Scientist: Which surface of the target, an isochorismatase-family protein from Peptoniphilaceae, does this 91-residue minibinder cover?

Target: MDFNLRREDAVFLFIDIQDSLSKVIDREERLKKNAGILADTAEIMQIPSVFTTQYKKGLGDFNEEIRNKVKDAEDFDKKSFSCLLDDEIAAFFDEKKPKQVIVSGMEAHICVLMTVRDLIARGIDVYVASDAIGSRDPESALYAAEEMRQMGAAVRPTETILFDLNSVSGTDEFKAVQKLIK

Starting binder: GLEWLFEALLEAAGDSDAMFDAFEAYTDERVAAGEDLDDILDEAFEALYRAARARAGDDDDDDDDEPWRFLDADFLWAFFRLMAYLERLRQ

Folding the sequences together gives this model.
């Protein structure tokens, strides 16, 4: 496990942050705020992003406030819980072969956990934004974070992830990103 | 058909086991008839949404950007149980 995030090796993965689902999630405002910070960071630093929805036809689009922060991203709709059980999402990761994936979204103990498990099984270093995941029951999110850490994921606050991303050419970018965290 | 699924879901509202039993019965019938699983999912969601609206008093007659607003936690949970069942059938 490489604990150092590198902008050239990383992909952001935002899982199922849809208003139909977030309205029943514990501390959903904090989840949305931190996912928004991660999305702003991805756009500022030009790190590739993937956004997923669960059954978009019925459950609605990805939260537009967050999604609209990133201009060029991959969007996938899935009917599976693990993102990697969806053929198109799996094909994206099989083609892109990112070394590092930064994960946020919901629910922490279902789609997030199962996706993290499948990413780790592919040999990908996974970084979970601990304050950008959530579940209906806060204990479920707590146990999911513990299990993902035991699987080998780095479970970290959004602020830690931002500080860890290194841009040797990005002094203005670092200042812009740091303004997101006050 | 679809009408009996709606009525079963409305009657079973608040009882996720009863709602899932209705989904399972509907799904098994449609699978036996050769219907595609994605079509079954769409039909089941339509019936679920109708049931949720009916339980909430069915007053959604405006131009609303939030068609899912009638789906409380119980309906969402029953729907995810259906999605888990369909995922198993795909494998």
């Amino acid at each position: 496990m490489d604990f150092n995030l590198r902008r050239e090796d990383a992909v952001f993965l935002f899982i199922d942050i849809q208003d139909s689902l977030s309205k029943v999630i514990d501390r959903e405002e904090r989840l949305k705020k931190n996912a928004g910070i991660l999305a702003d960071t991805a756009e500022i630093m030009q790190i590739p992003s993937v956004f997923t929805t669960q059954y978009k036809k019925g459950l609605g689009d990805f939260n537009e406030e967050i999604r609209n922060k990133v201009k060029d991203a991959e969007d996938f709709d899935k009917k599976s819980f693990s993102c990697l059980l969806d053929d198109e999402i799996a094909a994206f990761f099989d083609e892109k072969k990112p070394k590092q994936v930064i994960v946020s979204g919901m629910e922490a103990h279902i789609c997030v956990l199962m996706t993290v498990r499948d990413l780790i099984a592919r040999g990908i270093d996974v970084y979970v934004a601990s304050d950008a995941i959530g579940s209906r029951d806060p204990e479920s999110a707590l146990y999911a974070a513990e299990e993902m850490r035991q699987m080998g994921a780095a479970v970290r606050p959004t602020e830690t992830i931002l500080f860890d991303l290194n841009s040797v050419s990005g002094t203005d970018e670092f200042k812009a990103v740091q303004k997101l965290i006050k | 058909g679809l009408e009996w699924l709606f009525e079963a879901l409305l009657e079973a509202a608040g009882d996720s086991d009863a709602m899932f039993d209705a989904f399972e019965a509907y799904t098994d019938e449609r699978v036996a008839a050769g219907e595609d699983l994605d079509d079954i999912l769409d039909e089941a969601f339509e019936a679920l949404y109708r049931a949720a609206r009916a339980r909430a008093g069915d007053d959604d007659d405006d131009d609303d950007d939030e068609p899912w607003r009638f789906l409380d936690a119980d309906f969402l949970w029953a729907f995810f149980r259906l999605m888990a069942y369909l995922e198993r059938l795909r494998q």

Colleague: A patch of loops and short helical stretches, with nonpolar side chains among charged ones. The binder meets it with its third and fourth helices and the loop between them. All structures and outcomes here are computed, not measured.

Scientist: In the first trial, what's the verdict on Asp38Glu with Met83Asn?

Colleague: Unfavourable, with weaker predicted binding. In helix 3, Glu38 gains a salt bridge to target Lys79. In helix 4, Met83 lies against target Gln54, Tyr55, Lys79 and Phe81, whereas Asn83 only hydrogen-bonds to the Lys79 backbone. Binder Glu87 also loses its bond to the Phe81 backbone. The losses apparently outweigh the gains, so the starting design remains the current lead.

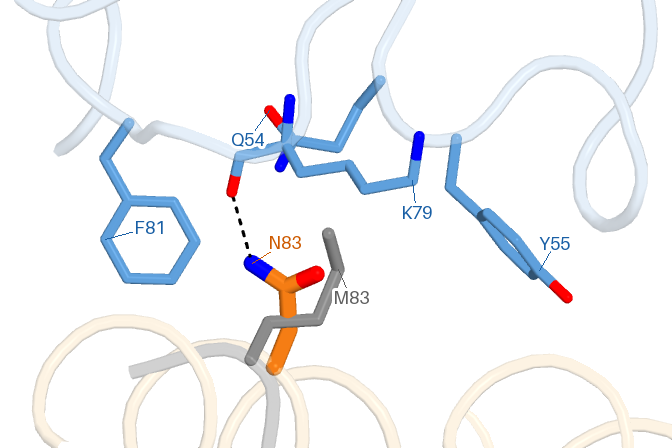
Met83Asn near target Gln54, Tyr55, Lys79 and Phe81, with the old side chain gray, the new one orange and target residues blue. The close-ups each come from a single predicted structure, whose polar contacts are dashed; a bond that most other predictions lack is treated as absent in the text.

Scientist: Is the Arg69Tyr and Ala84Val variant worse than the current lead?

Colleague: Yes, it is predicted to be worse. Either residue at loop position 69 only grazes target Lys23. Val84 touches target Phe81 as alanine does, but binder Glu87 loses its bond to that residue's backbone. Branched valine may crowd the spot.

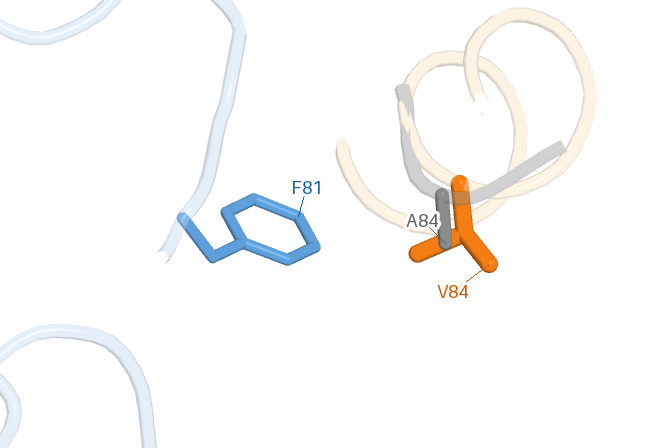
Ala84Val beside target Phe81.

Scientist: What happens to affinity with Leu41Tyr and Glu87Ile?

Colleague: Predicted affinity falls. Tyr41 keeps leucine's contact with target Lys79 but loses Tyr55. Ile87 rests against target Ser80 and Phe81, yet its side chain cannot hydrogen-bond as glutamate does. Binder Asp38, Leu76 and Met83 lose contacts too, and neither replacement can be singled out.

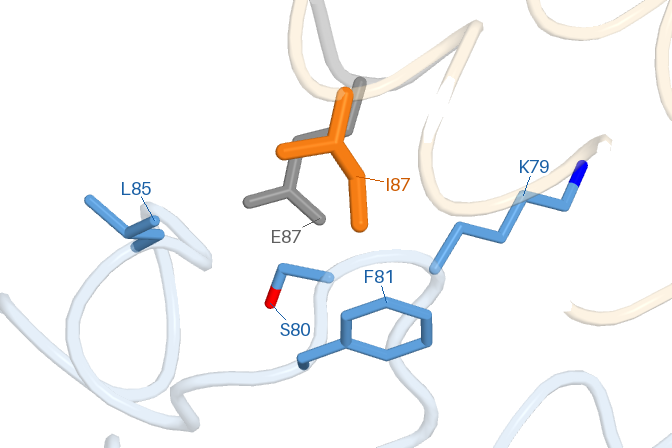
Glu87Ile among target Lys79, Ser80, Phe81 and Leu85.

Scientist: Imagine the current lead with only Leu76Ala and Glu87Arg. How would it compare?

Colleague: Far lower predicted affinity, with no reliable placement on the target. Alanine shortens the side chain that meets target Val24, and arginine reverses the charge beside target Ser80 and Phe81. Either could matter.

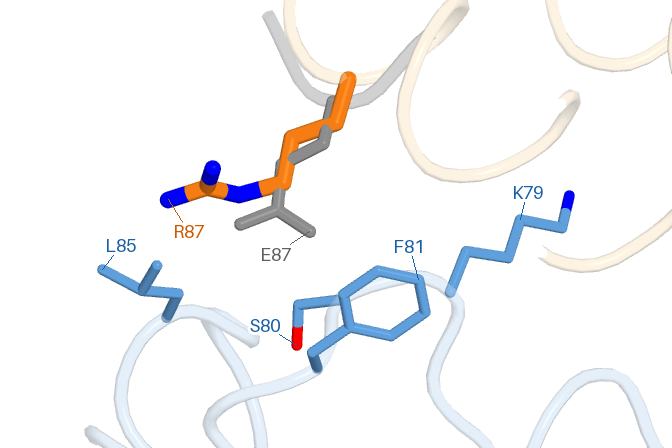
Glu87Arg near target Lys79, Ser80, Phe81 and Leu85.

Scientist: Verdict on Ala84Arg with Glu87Ser?

Colleague: Strongly detrimental in the prediction, and the binding position is uncertain. Arginine may be too large where alanine meets target Phe81, and serine may be too short to reach that residue's backbone.

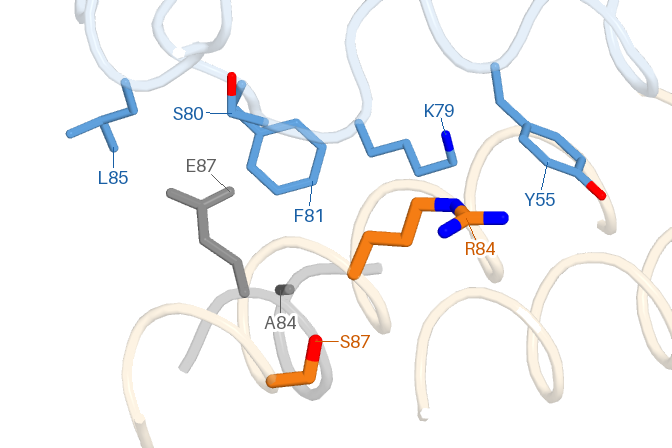
Glu87Ser and Ala84Arg laid onto the earlier design's pose, near target Tyr55, Lys79, Ser80, Phe81 and Leu85.

Scientist: What's the binding verdict on Phe45Leu with Leu71Gln?

Colleague: Much weaker predicted binding, with no trustworthy arrangement of the complex. In the current lead, Phe45 covers target Tyr55 and Gly58, and Leu71 makes a backbone hydrogen bond with target Lys23. Losing the ring or making the loop more polar could unsettle these contacts.

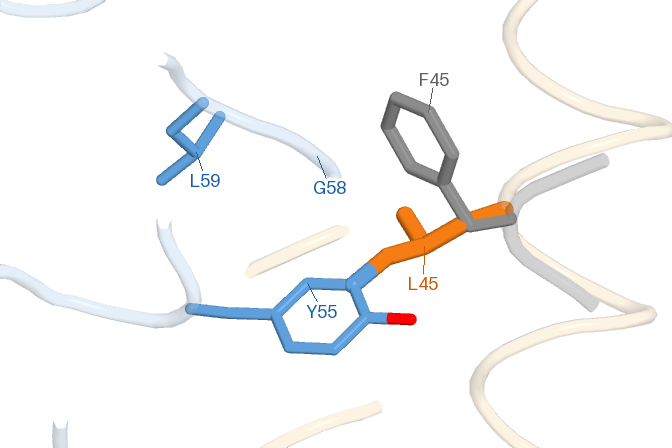
Phe45Leu near target Tyr55, Gly58 and Leu59.

Scientist: What's the verdict on Ala73Arg with Trp77Thr?

Colleague: Favourable: predicted binding improves, and this becomes the current lead. In helix 4, Ala73 hardly reaches target Val24, while Arg73 lies along target Arg136 and forms a salt bridge with Asp137. Thr77 swaps tryptophan's packing against Arg136 for a hydrogen bond. Polar partners seem to suit this charged loop, though the credit belongs to the pair.

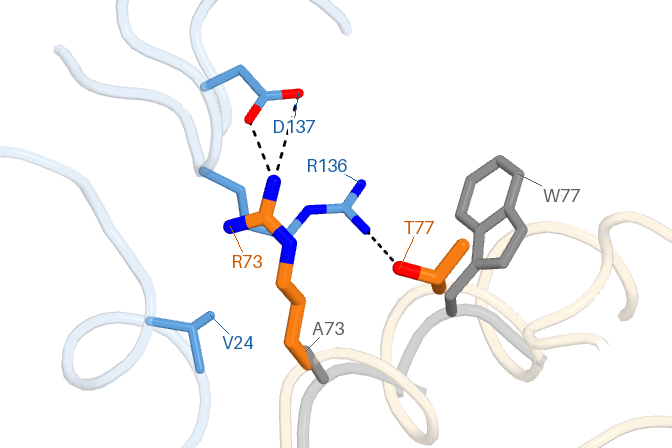
Ala73Arg and Trp77Thr near target Val24, Arg136 and Asp137.

Scientist: Is the Leu41Tyr and Met83Lys variant worse than the current lead?

Colleague: Yes, far worse by prediction. Tyr41 retains leucine's contacts with target Tyr55 and Lys79. Lys83 keeps methionine's neighbours, target Gln54 and Phe81, and adds hydrogen bonds to Gln54 and the Lys79 backbone. Binder Asp38 loses Lys79, while Asp42 gains a salt bridge to it. These contacts don't explain the drop, although partly burying a charge near another lysine could be costly.

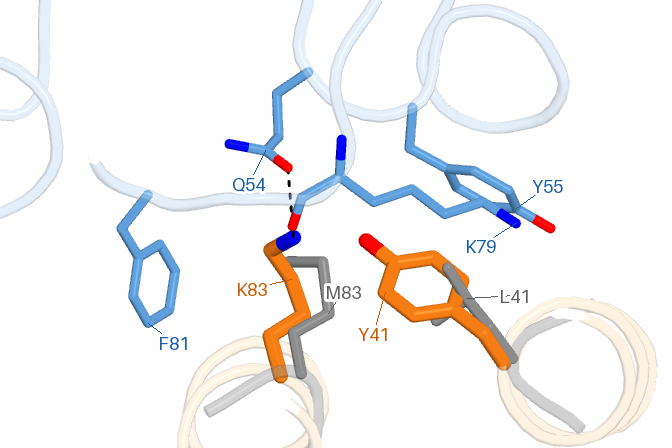
Met83Lys and Leu41Tyr among target Gln54, Tyr55, Lys79 and Phe81.

Scientist: What happens to affinity with Leu71Gln and Leu76Gly?

Colleague: It is expected to fall. Gln71 loses the backbone bond with target Lys23, and Gly76 gives up target Val24, only brushing Arg136. Binder Trp68 and Arg73 also shed contacts. Removing both leucines may loosen the loop and the start of helix 4, especially since glycine tends to destabilize helices.

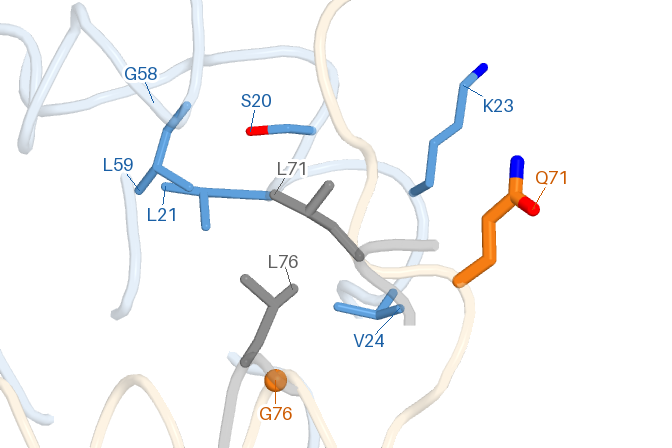
Leu76Gly and Leu71Gln near target Ser20, Leu21, Lys23, Val24, Gly58 and Leu59.

Scientist: Imagine changing only Phe45Trp. How would affinity compare?

Colleague: It is modelled as roughly unchanged, so Phe45 stays. Tryptophan still covers target Tyr55 and Gly58 and also reaches Leu59. The site seems to accept a larger ring without rewarding it.

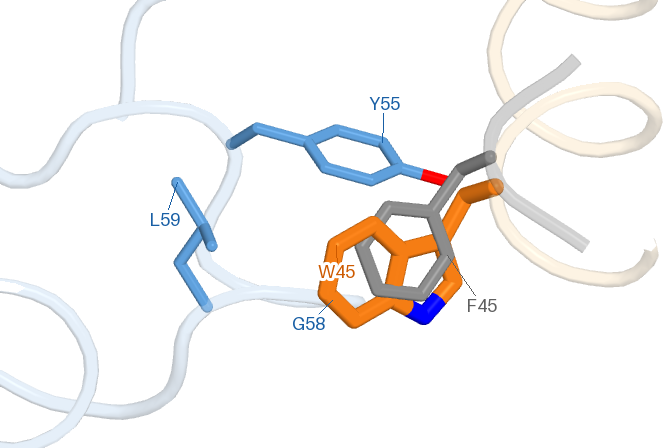
Phe45Trp against target Tyr55, Gly58 and Leu59.

Scientist: Verdict on Ala84Gly with Glu87His?

Colleague: Neutral in the prediction, so neither is kept. Gly84 has little of alanine's contact with target Phe81. His87 rests against target Ser80, just as glutamate does in the current lead. Both could be harmless, or their effects could cancel.

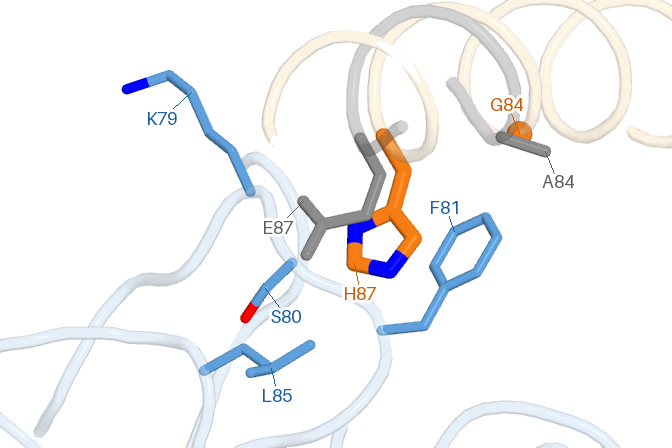
Glu87His and Ala84Gly near target Lys79, Ser80, Phe81 and Leu85.

Scientist: What's the binding verdict on Arg69Glu with Glu87Gln?

Colleague: No real predicted change, and the current lead stands. Glu69 makes a backbone hydrogen bond with target Lys23, which arginine only skims. Gln87 trades contact with target Ser80 for a bond to the Phe81 backbone. In this pairing, position 87 manages without a negative charge.

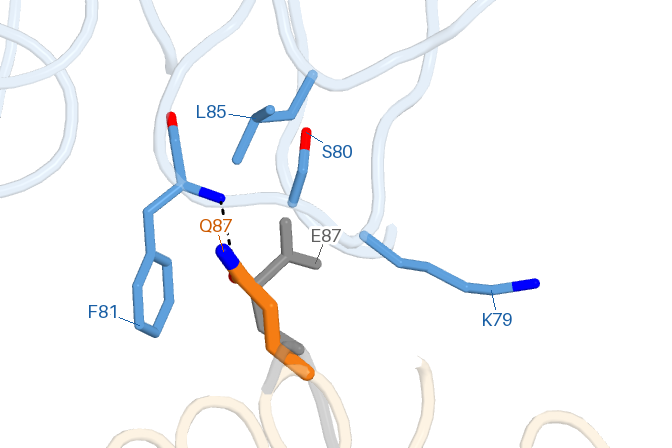
Glu87Gln near target Lys79, Ser80, Phe81 and Leu85.

Scientist: What's the verdict on Leu76Tyr?

Colleague: Neutral, with predicted binding about the same, so Leu76 stays. Tyrosine keeps target Val24, adds Leu21 and Arg136, and hydrogen-bonds to Glu107. However, binder Trp68 and Leu71 lose their backbone bonds with target Lys23, which may offset the gain.

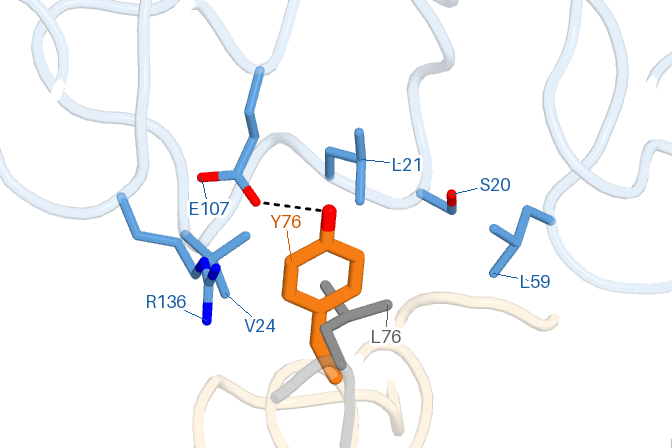
Leu76Tyr among target Ser20, Leu21, Val24, Leu59, Glu107 and Arg136.

Scientist: Is Ala84Gly alone worse than the current lead?

Colleague: No, it is predicted to be better, and it becomes the current lead. Dropping the methyl group leaves little contact with target Phe81, so the contacts don't explain the gain. The helix may settle more comfortably, which would fit the poorer variants carrying valine or arginine here. It also suggests that His87 cancelled this benefit earlier.

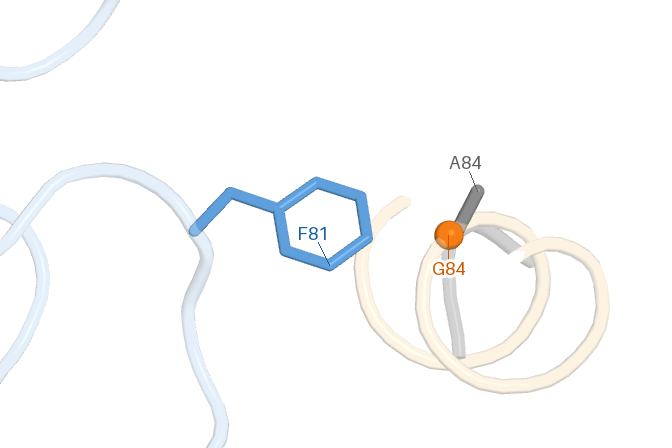
Ala84Gly beside target Phe81.

Scientist: What happens to affinity with Leu41Tyr and Leu71Val?

Colleague: Predicted affinity rises, and both are kept. Tyr41 preserves the contacts with target Tyr55 and Lys79 and adds a hydrogen bond to Gln54. Val71 retains the backbone bond with target Lys23. Binder Asp42 moves its salt bridge from target Lys57 to Lys79, Asp38 exchanges its Lys79 salt bridge for a backbone bond, and Phe45 reaches target Leu59. Tyr41 also appears in two poorer variants, both without the Gln54 bond, so its value probably depends on its neighbours.

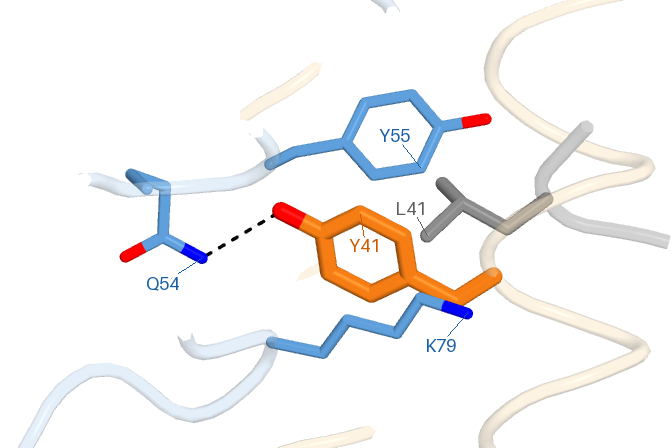
Leu41Tyr among target Gln54, Tyr55 and Lys79.

Scientist: Which design comes out best overall?

Colleague: That last one, carrying Leu41Tyr, Leu71Val, Ala73Arg, Trp77Thr and Ala84Gly. It is predicted to bind far better than the start, with a confidently modelled interface.

Final binder: GLEWLFEALLEAAGDSDAMFDAFEAYTDERVAAGEDLDDIYDEAFEALYRAARARAGDDDDDDDDEPWRFVDRDFLTAFFRLMGYLERLRQ

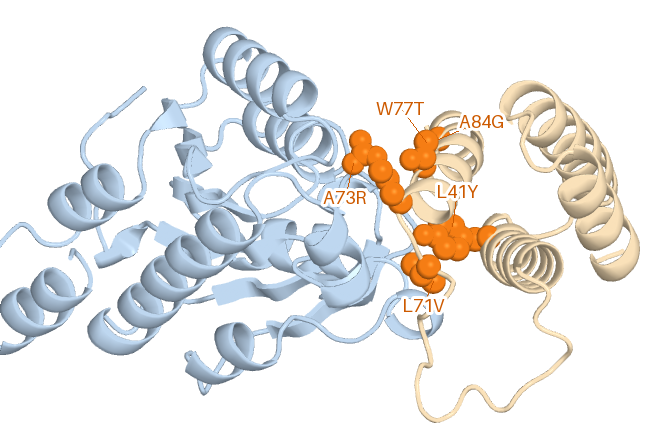
The final complex, with the target pale blue, the binder pale orange and side chains that differ from the start as orange spheres.

Scientist: So what does this target want from a binder?

Colleague: On helix 3, the predictions favor an aromatic ring at 45 over target Tyr55, with Tyr41 reaching target Gln54 and aspartates at 38 and 42 engaging target Lys79. In the loop, Trp68 covers target Ser20, Leu59 and Gly60, while leucine or valine at 71 holds a backbone bond with target Lys23.

On helix 4, they favor Arg73 and Thr77 together at target Arg136, and nonpolar bulk at 76, 80 and 83 against target Leu21 and Phe81. Position 84 does best as glycine. Glu87 hydrogen-bonds to the backbone of target Phe81 and Ser82, with binder Arg90 meeting target Lys79 and Ser80 nearby.

They argue against bulk at 84, asparagine or lysine at 83, glutamine at 71, tiny residues at 76, leucine at 45, and isoleucine, arginine or serine at 87. Each of those warnings comes from paired replacements, so the individual blame remains an inference.